The target is an EF-hand domain-containing protein from Planctomycetia: MTTLAAPTTWVESIGALRLPSRSDRRLRELMDRNNEGRLSPDEREELESLVELSESMSLVRAEALRLLGRSPQ

The starting binder is a nanobody, numbered sequentially along its chain: EVQLVESGGGLVQPGGSLRLSCAASGRTFSYYSMAWFRQAPGQEREFVAGINHSGTTTLYADSVRGRFTNSRDNSKNTLYLQMNSLRAEDTAVYYCAAGYDLVALAEGETHPDDYWGQGTLVTVSS

Predicted structure:
Amino acid sequence: MTTLAAPTTWVESIGALRLPSRSDRRLRELMDRNNEGRLSPDEREELESLVELSESMSLVRAEALRLLGRSPQ
Amino acid sequence: EVQLVESGGGLVQPGGSLRLSCAASGRTFSYYSMAWFRQAPGQEREFVAGINHSGTTTLYADSVRGRFTNSRDNSKNTLYLQMNSLRAEDTAVYYCAAGYDLVALAEGETHPDDYWGQGTLVTVSS
Repeated sequence: MTTLAAPTTWVESIGALRLPSRSDRRLRELMDRNNEGRLSPDEREELESLVELSESMSLVRAEALRLLGRSPQ
Repeated sequence: EVQLVESGGGLVQPGGSLRLSCAASGRTFSYYSMAWFRQAPGQEREFVAGINHSGTTTLYADSVRGRFTNSRDNSKNTLYLQMNSLRAEDTAVYYCAAGYDLVALAEGETHPDDYWGQGTLVTVSS
């Protein structure tokens, strides 16, 4: 497999990524509605999409931290 | 509201094994990233292990890597921590936690809306 070089600062930036605050609030709001049994079908689709996005970002961040030699603690 | 209940703690000799469980009540356990934390008397709570919502990615604190295995069964709404080769320094109250971001949980970026169990005591003593 061919590898590409990337600036360390780019990898650090990826490790620092977070959902935008508005998206994070929406995800939490939808999770609360789901826990209360008040989630519409359209809101469920939105929730599942945000969960998938959050998961994808977290996995990319975890790999960036691994490449920098960092472990959670 | 989601409730998390840990079980499986107890007294074990050094070198022994224990398996902790965390049962979740509420809707859609599979939407949460999950983690184990522990707190010894007089110490700050520390991250032990985390697992993403599908169970395909796990993170471990360096102090437990290779000895502990974190897993989940989304059909049973249950999180597990298999602890092998236990040491005296593993003595602590173990908590499970549920949140939306695996790496944030692991880095201690906890949020007031995260869910926590009440803990289960593990004592490793000869």

All structures and binding outcomes here are computed predictions, not measurements.

## Candidate 1

V103T, in CDR3, is predicted to be advantageous. The binder's Val103 packs against target Ser58, Arg61 and Ala62, and its backbone hydrogen-bonds to Ser58. Threonine keeps all of this and adds hydrogen bonds to the side chain and backbone of Ser58. A hydroxyl on a side chain of the same shape probably explains the gain, even though binder Tyr100 loses its backbone bond to target Ser54. This candidate becomes the parent.

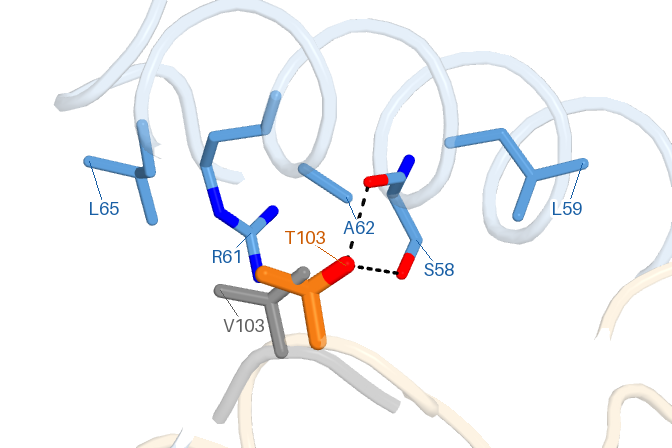
V103T beside target Ser58, Arg61 and Ala62, with the old side chain gray, the new one orange and target residues blue. In every panel, a dashed line is a polar contact in that particular model; the text counts only contacts that most of the models share.

## Candidate 2

N52H/H53Y/E109Y strongly underperforms in silico and is dropped. In the parent, Asn52 and His53 of CDR2 both hydrogen-bond to target Glu55, while Glu109 of CDR3 pairs with target Arg18. Larger rings may crowd Glu55, and tyrosine cannot replace the salt bridge, but the model finds no reliable complex in which to check either idea.

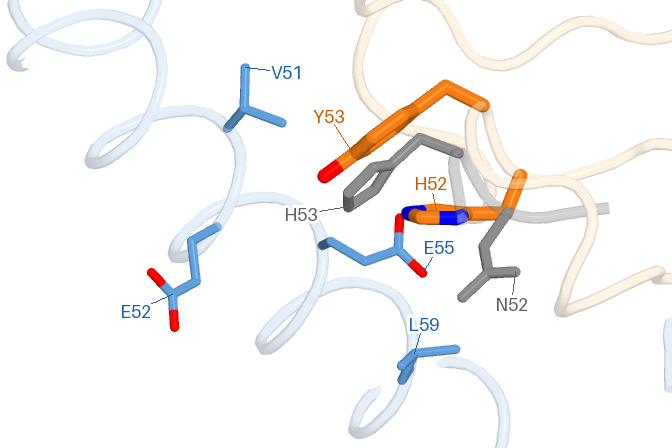
H53Y and N52H near target Val51, Glu55 and Leu59.

## Candidate 3

With N52K/Y100F/D101S, the modelled interaction gets much weaker, so the parent stays. Lysine might seem suited to target Glu55, but it reaches much farther than Asn52. Phenylalanine lacks the hydroxyl available to Tyr100 for its bonds to target Asp24 and Arg28, and serine removes the charge that pairs Asp101 with target Arg61. The binder's placement becomes uncertain, and any of these could be responsible.

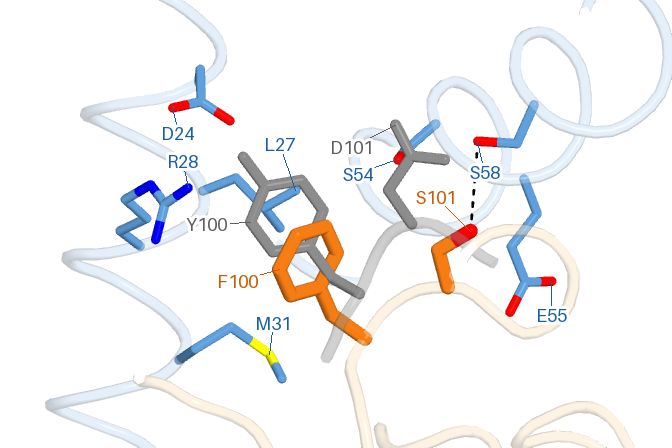
Y100F and D101S with target Asp24, Arg28, Ser54 and Ser58.

## Candidate 4

Y31P/Y32I/H111T is far inferior by the score and is discarded. In CDR1, the parent's Tyr31 lies against target Met31, Leu47 and Val51 and hydrogen-bonds to Arg44 and Glu48. Its Tyr32 contacts target Met31 and Asn35, and its His111 bonds to target Arg28. No dependable pose emerges, plausibly because three rings are lost together and proline constrains the loop.

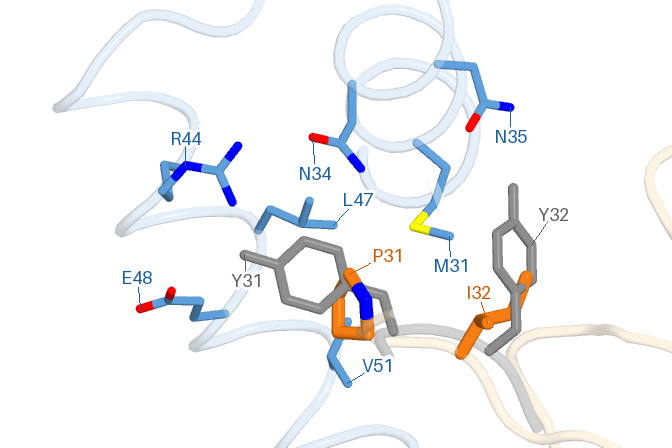
Y31P and Y32I facing target Met31, Asn35, Arg44 and Glu48.

## Candidate 5

Y31R/S54N/T103I is expected to reduce affinity sharply and is not kept. Arginine brings positive charge to a partly hydrophobic site that includes target Arg44, and isoleucine removes the hydroxyl of binder Thr103. Binder Ser54 only grazes target Glu55, so it has little to lose. Without a credible complex, these remain inferences from the parent.

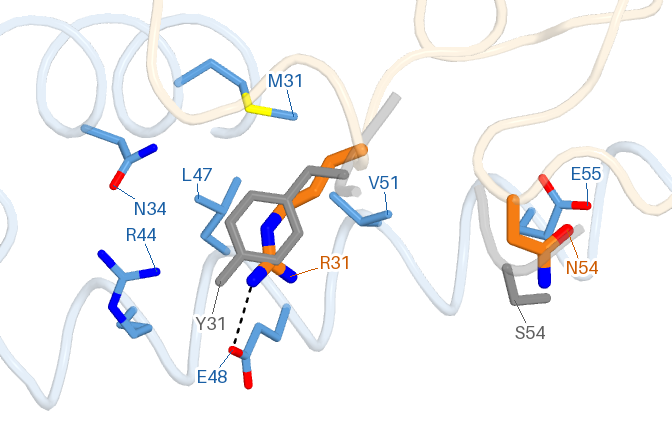
Y31R and S54N near target Arg44, Glu48, Val51 and Glu55.

## Candidate 6

T28V/L102E/T103G underperforms the parent in silico and is set aside. Binder Val28 loses threonine's hydrogen bond to target Asn35, and Glu102 finds no lasting partner where leucine made only light contact. Gly103 gives up the bonds and most of the packing around target Ser58.

Binder Asp101 also leaves target Ser58 and Arg61 and approaches the like-charged Asp24. Glycine may loosen CDR3, and new contacts from binder Tyr100 to target Asp32 and binder Glu107 to target Arg61 apparently do not compensate.

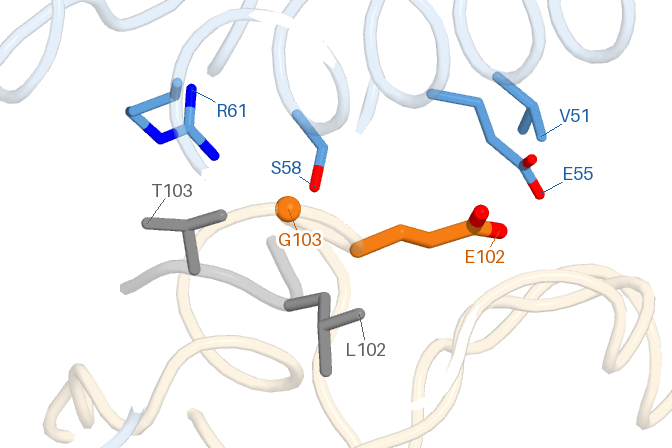
T103G and L102E near target Glu55, Ser58 and Arg61, with the old binder laid onto the new pose.

## Candidate 7

T57L/L59I/T103N is predicted to be severely damaging, leaving the parent unchanged. Binder Thr57 rests on target Leu59, while binder Leu59 just brushes target Ala62 and Pro72. Asparagine at 103 is polar but lacks threonine's compact branched shape, which may matter against target Ser58 and Ala62. The model cannot place this binder with confidence, so the cause stays open.

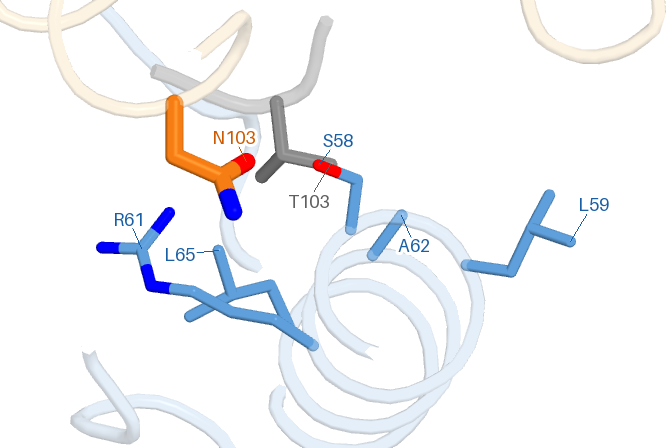
T103N beside target Ser58, Arg61 and Ala62.

## Candidate 8

H111D/D114E, both in CDR3, is superior by the score and becomes the parent. Binder His111 hydrogen-bonds to and packs against target Arg28, whereas aspartate makes a salt bridge with it. Position 114 has no stable contact immediately before or after the mutation. The new charge pair is therefore the likelier cause, though it is not tested alone. CDR1 also adjusts: binder Arg27 gains a salt bridge to target Asp32, and Thr28 gains a backbone bond to target Asn35 as Tyr32 loses its bond there.

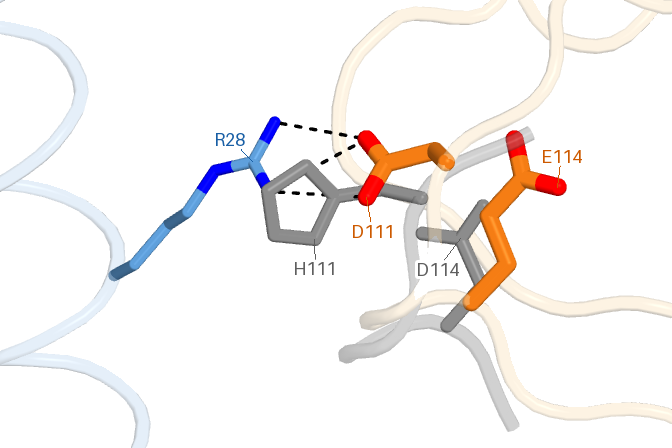
H111D and D114E with target Arg28.

## Candidate 9

The modelled interaction gets stronger with Y100T/L105F/E114D, and all three are carried forward. In the current parent, Tyr100 only packs on target Arg28 and Met31. The smaller threonine retains that packing, adds target Leu27, and hydrogen-bonds to Asp24, Arg28 and, through its backbone, Ser54. The restored binder Asp114 pairs with target Arg28 as Asp113 releases it. Position 105 has no persistent contact with either side chain.

CDR1 trades its salt bridge to target Asp32 for backbone-mediated bonds to Met31, Asn34 and Asn35. A closer fit at 100 is a reasonable explanation for the gain, but the credit cannot be divided.

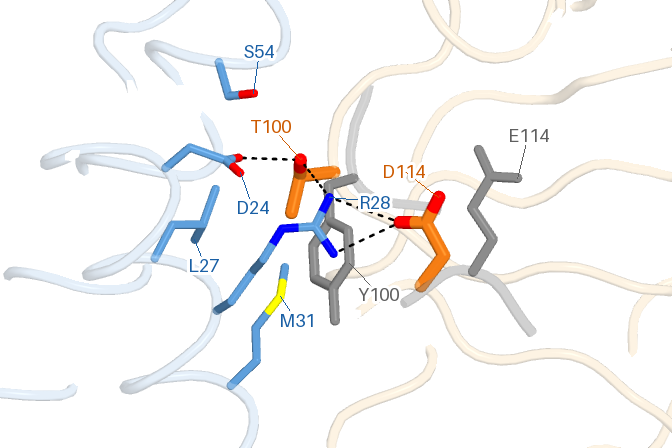
Y100T and E114D with target Asp24, Leu27, Arg28, Met31 and Ser54.

## Candidate 10

Y31F/L59F/D101G is expected to reduce affinity greatly, and the parent is retained. Binder Phe31 still packs near target Leu47 but cannot make tyrosine's hydrogen bonds to Arg44 and Glu48. Gly101 loses the bond to target Ser58 and the salt bridge to Arg61, and binder Phe59 contacts target Leu59 instead of Pro72. The whole pose shifts, suggesting that the lost polar contacts help hold it in register.

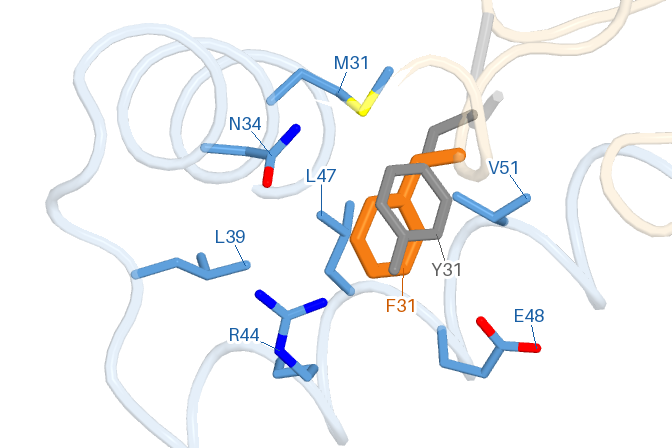
Y31F among target Met31, Arg44, Leu47 and Glu48.

## Candidate 11

Y31K/T100E/F105N comes out far inferior by the score and goes no further. Lysine at 31 replaces a ring that packs on target Leu47 and Val51. Glutamate at 100 could pair with target Arg28, but would also bring charge near Asp24, Leu27 and Met31. Binder Phe105 has no regular contact to lose. Charge may suit both contact sites poorly, although no trustworthy pose is available to show it.

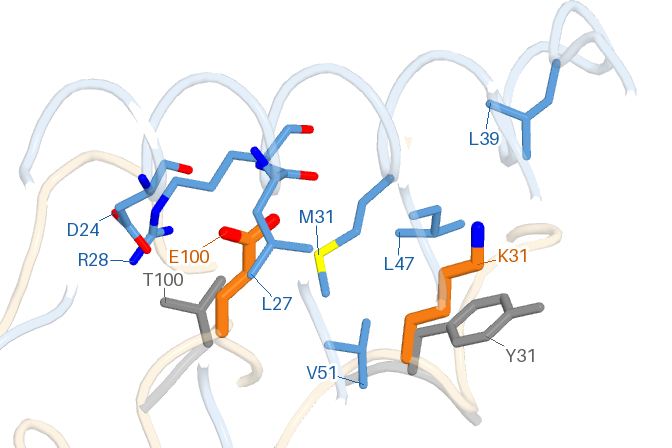
T100E and Y31K near target Asp24, Arg28, Met31 and Leu47, with the variant laid onto the earlier design's pose.

## Candidate 12

Y31N/E107F is predicted to be tolerated, with about the same result as the parent, which stays. Binder Asn31 still touches target Leu47 and Val51 but loses the bonds to Arg44 and Glu48. In CDR3, Phe107 exchanges glutamate's salt bridges to target Arg18 and Arg61 for broader packing on Leu65, Arg70, Ser71 and Pro72. Framework Phe47 and Asp62 gain bonds to target Gln73 and Ser71, respectively. These gains may offset the losses, or both mutations may be nearly neutral. Either way, binder Tyr31 is not indispensable in the model.

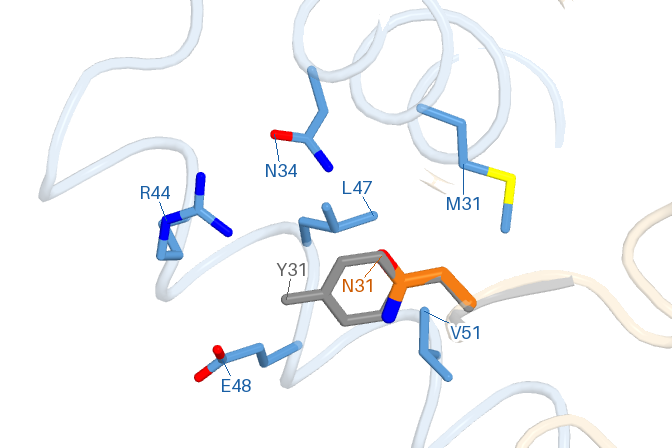
Y31N near target Arg44, Leu47, Glu48 and Val51.

## Candidate 13

Y31W/A106S/D113W underperforms by a wide margin in silico and is rejected. Tryptophan is bulkier than binder Tyr31 and lacks its hydroxyl. Serine makes binder Ala106, which rests on target Pro72, more polar, and replacing Asp113 removes a salt bridge to target Arg25. Crowding and lost charge are both plausible, but the complex is too uncertain to distinguish them.

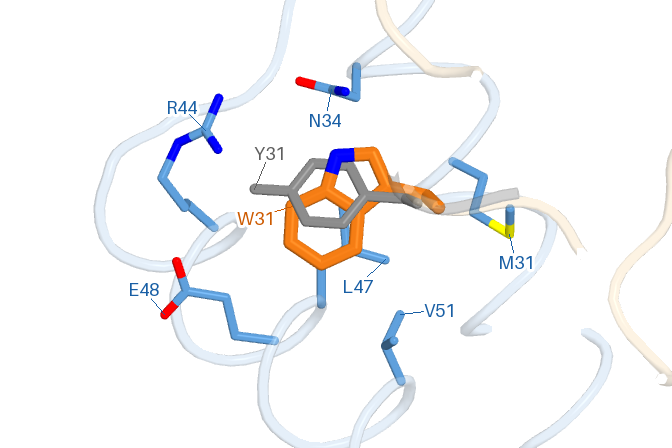
Y31W facing target Met31, Arg44, Leu47 and Glu48.

## Candidate 14

Under Y32D/A104S/D114S the modelled interaction gets markedly weaker, and the parent holds. Binder Asp32 still touches target Met31 but loses the bond to Asn35, and binder Arg27 and Thr28 shed backbone-mediated bonds to the same stretch. Ser114 loses the salt bridge to target Arg28, which binder Asp113 takes up, while position 104 skims target Arg61 as before. Loosening of CDR1 may therefore account for much of the drop.

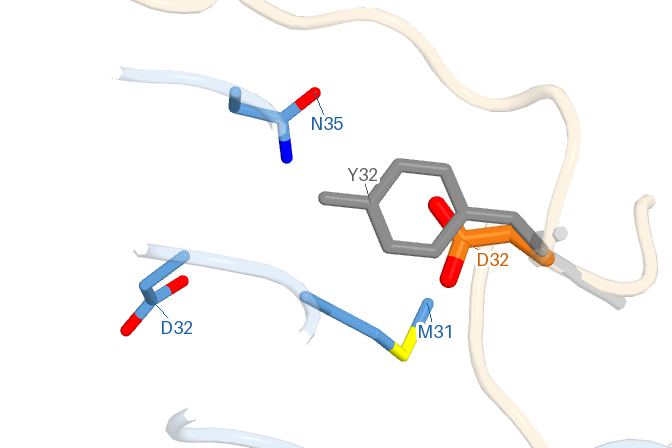
Y32D beside target Met31, Asp32 and Asn35.

## Candidate 15

D101R alone is predicted to be highly damaging and is not adopted. Binder Asp101 hydrogen-bonds to target Ser58 and pairs with Arg61. Arginine puts a longer side chain of the opposite charge there, and no convincing pose remains. Repulsion and crowding are likely, but simply losing the aspartate may matter too, since the candidates with serine or glycine here also fare badly.

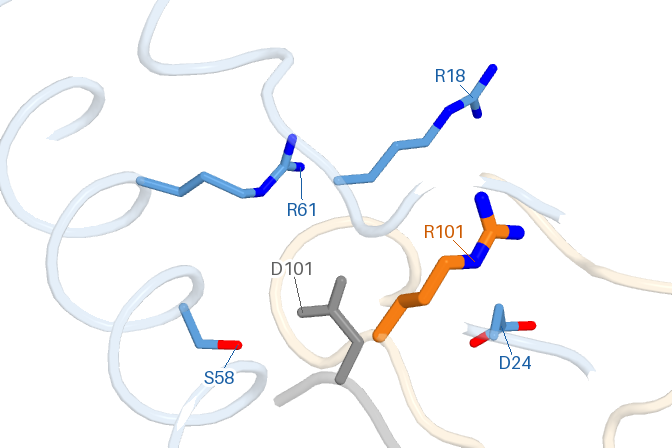
D101R with target Arg18, Asp24, Ser58 and Arg61.

## Candidate 16

R27L/T28R, in CDR1, is inferior by the score, so the parent remains. Binder Arg27 packs on target Asn34 and makes backbone bonds to Asn34 and Asn35, whereas leucine hardly reaches Asn35. Binder Thr28 hydrogen-bonds to target Met31, Asn34 and Asn35. Arginine keeps only the backbone bond to Asn35 and sits near the like-charged Arg44, which may help explain why binder Tyr31 loses its bond to that residue.

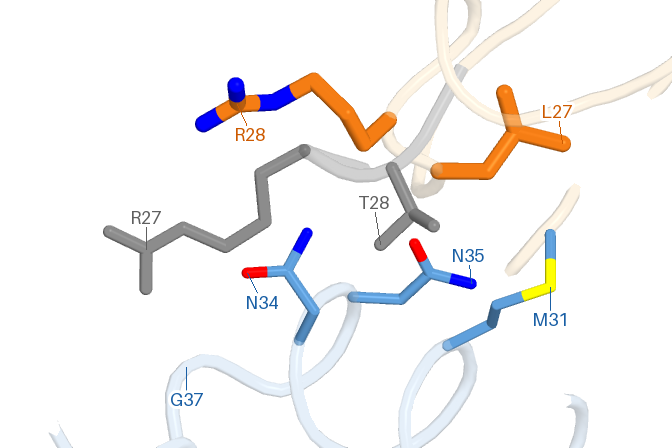
T28R and R27L beside target Met31, Asn34, Asn35 and Gly37.

## What this target wants

The best design is candidate 9, which carries Y100T/V103T/L105F/H111D and is far superior to the start by the score: EVQLVESGGGLVQPGGSLRLSCAASGRTFSYYSMAWFRQAPGQEREFVAGINHSGTTTLYADSVRGRFTNSRDNSKNTLYLQMNSLRAEDTAVYYCAAGTDLTAFAEGETDPDDYWGQGTLVTVSS

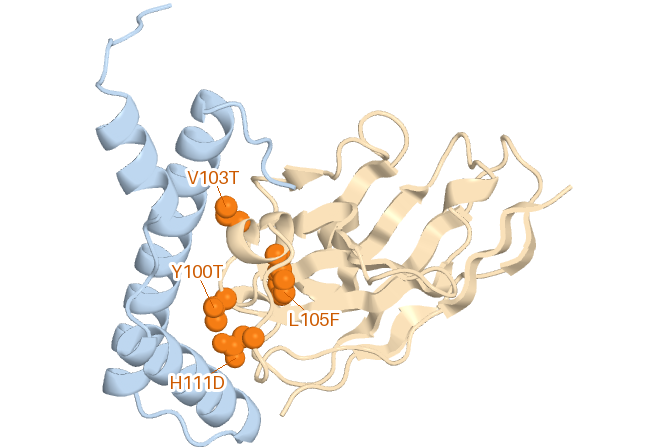
The final complex, with the target pale blue, the binder pale orange and side chains that differ from the start as orange spheres.

The predictions favor small polar side chains in the middle of CDR3. The clearest evidence, from single mutations, supports threonine at 103 against target Ser58 and aspartate at 101 beside Arg61. Threonine at 100 also appears to suit the mixed surface of target Asp24, Leu27, Arg28 and Met31. Farther along the loop, acids at 111, 113 and 114 complement target Arg25 and Arg28, and those at 107 and 109 meet Arg18, although 107 may accept an aromatic instead.

In CDR1, the model favors keeping Arg27, Thr28 and Tyr32 against target Met31, Asn34 and Asn35. Tyrosine at 31 supplies both packing and hydrogen bonds, though asparagine is tolerated alongside E107F. In CDR2, Asn52 and His53 provide hydrogen bonds to target Glu55.

Above all, the predictions argue against arginine at 101. More tentatively, because these mutations come in groups, they disfavor positive charge at 28 or 31, larger residues at 52 and 53, glutamate at 100, and replacing Tyr32 or Thr103.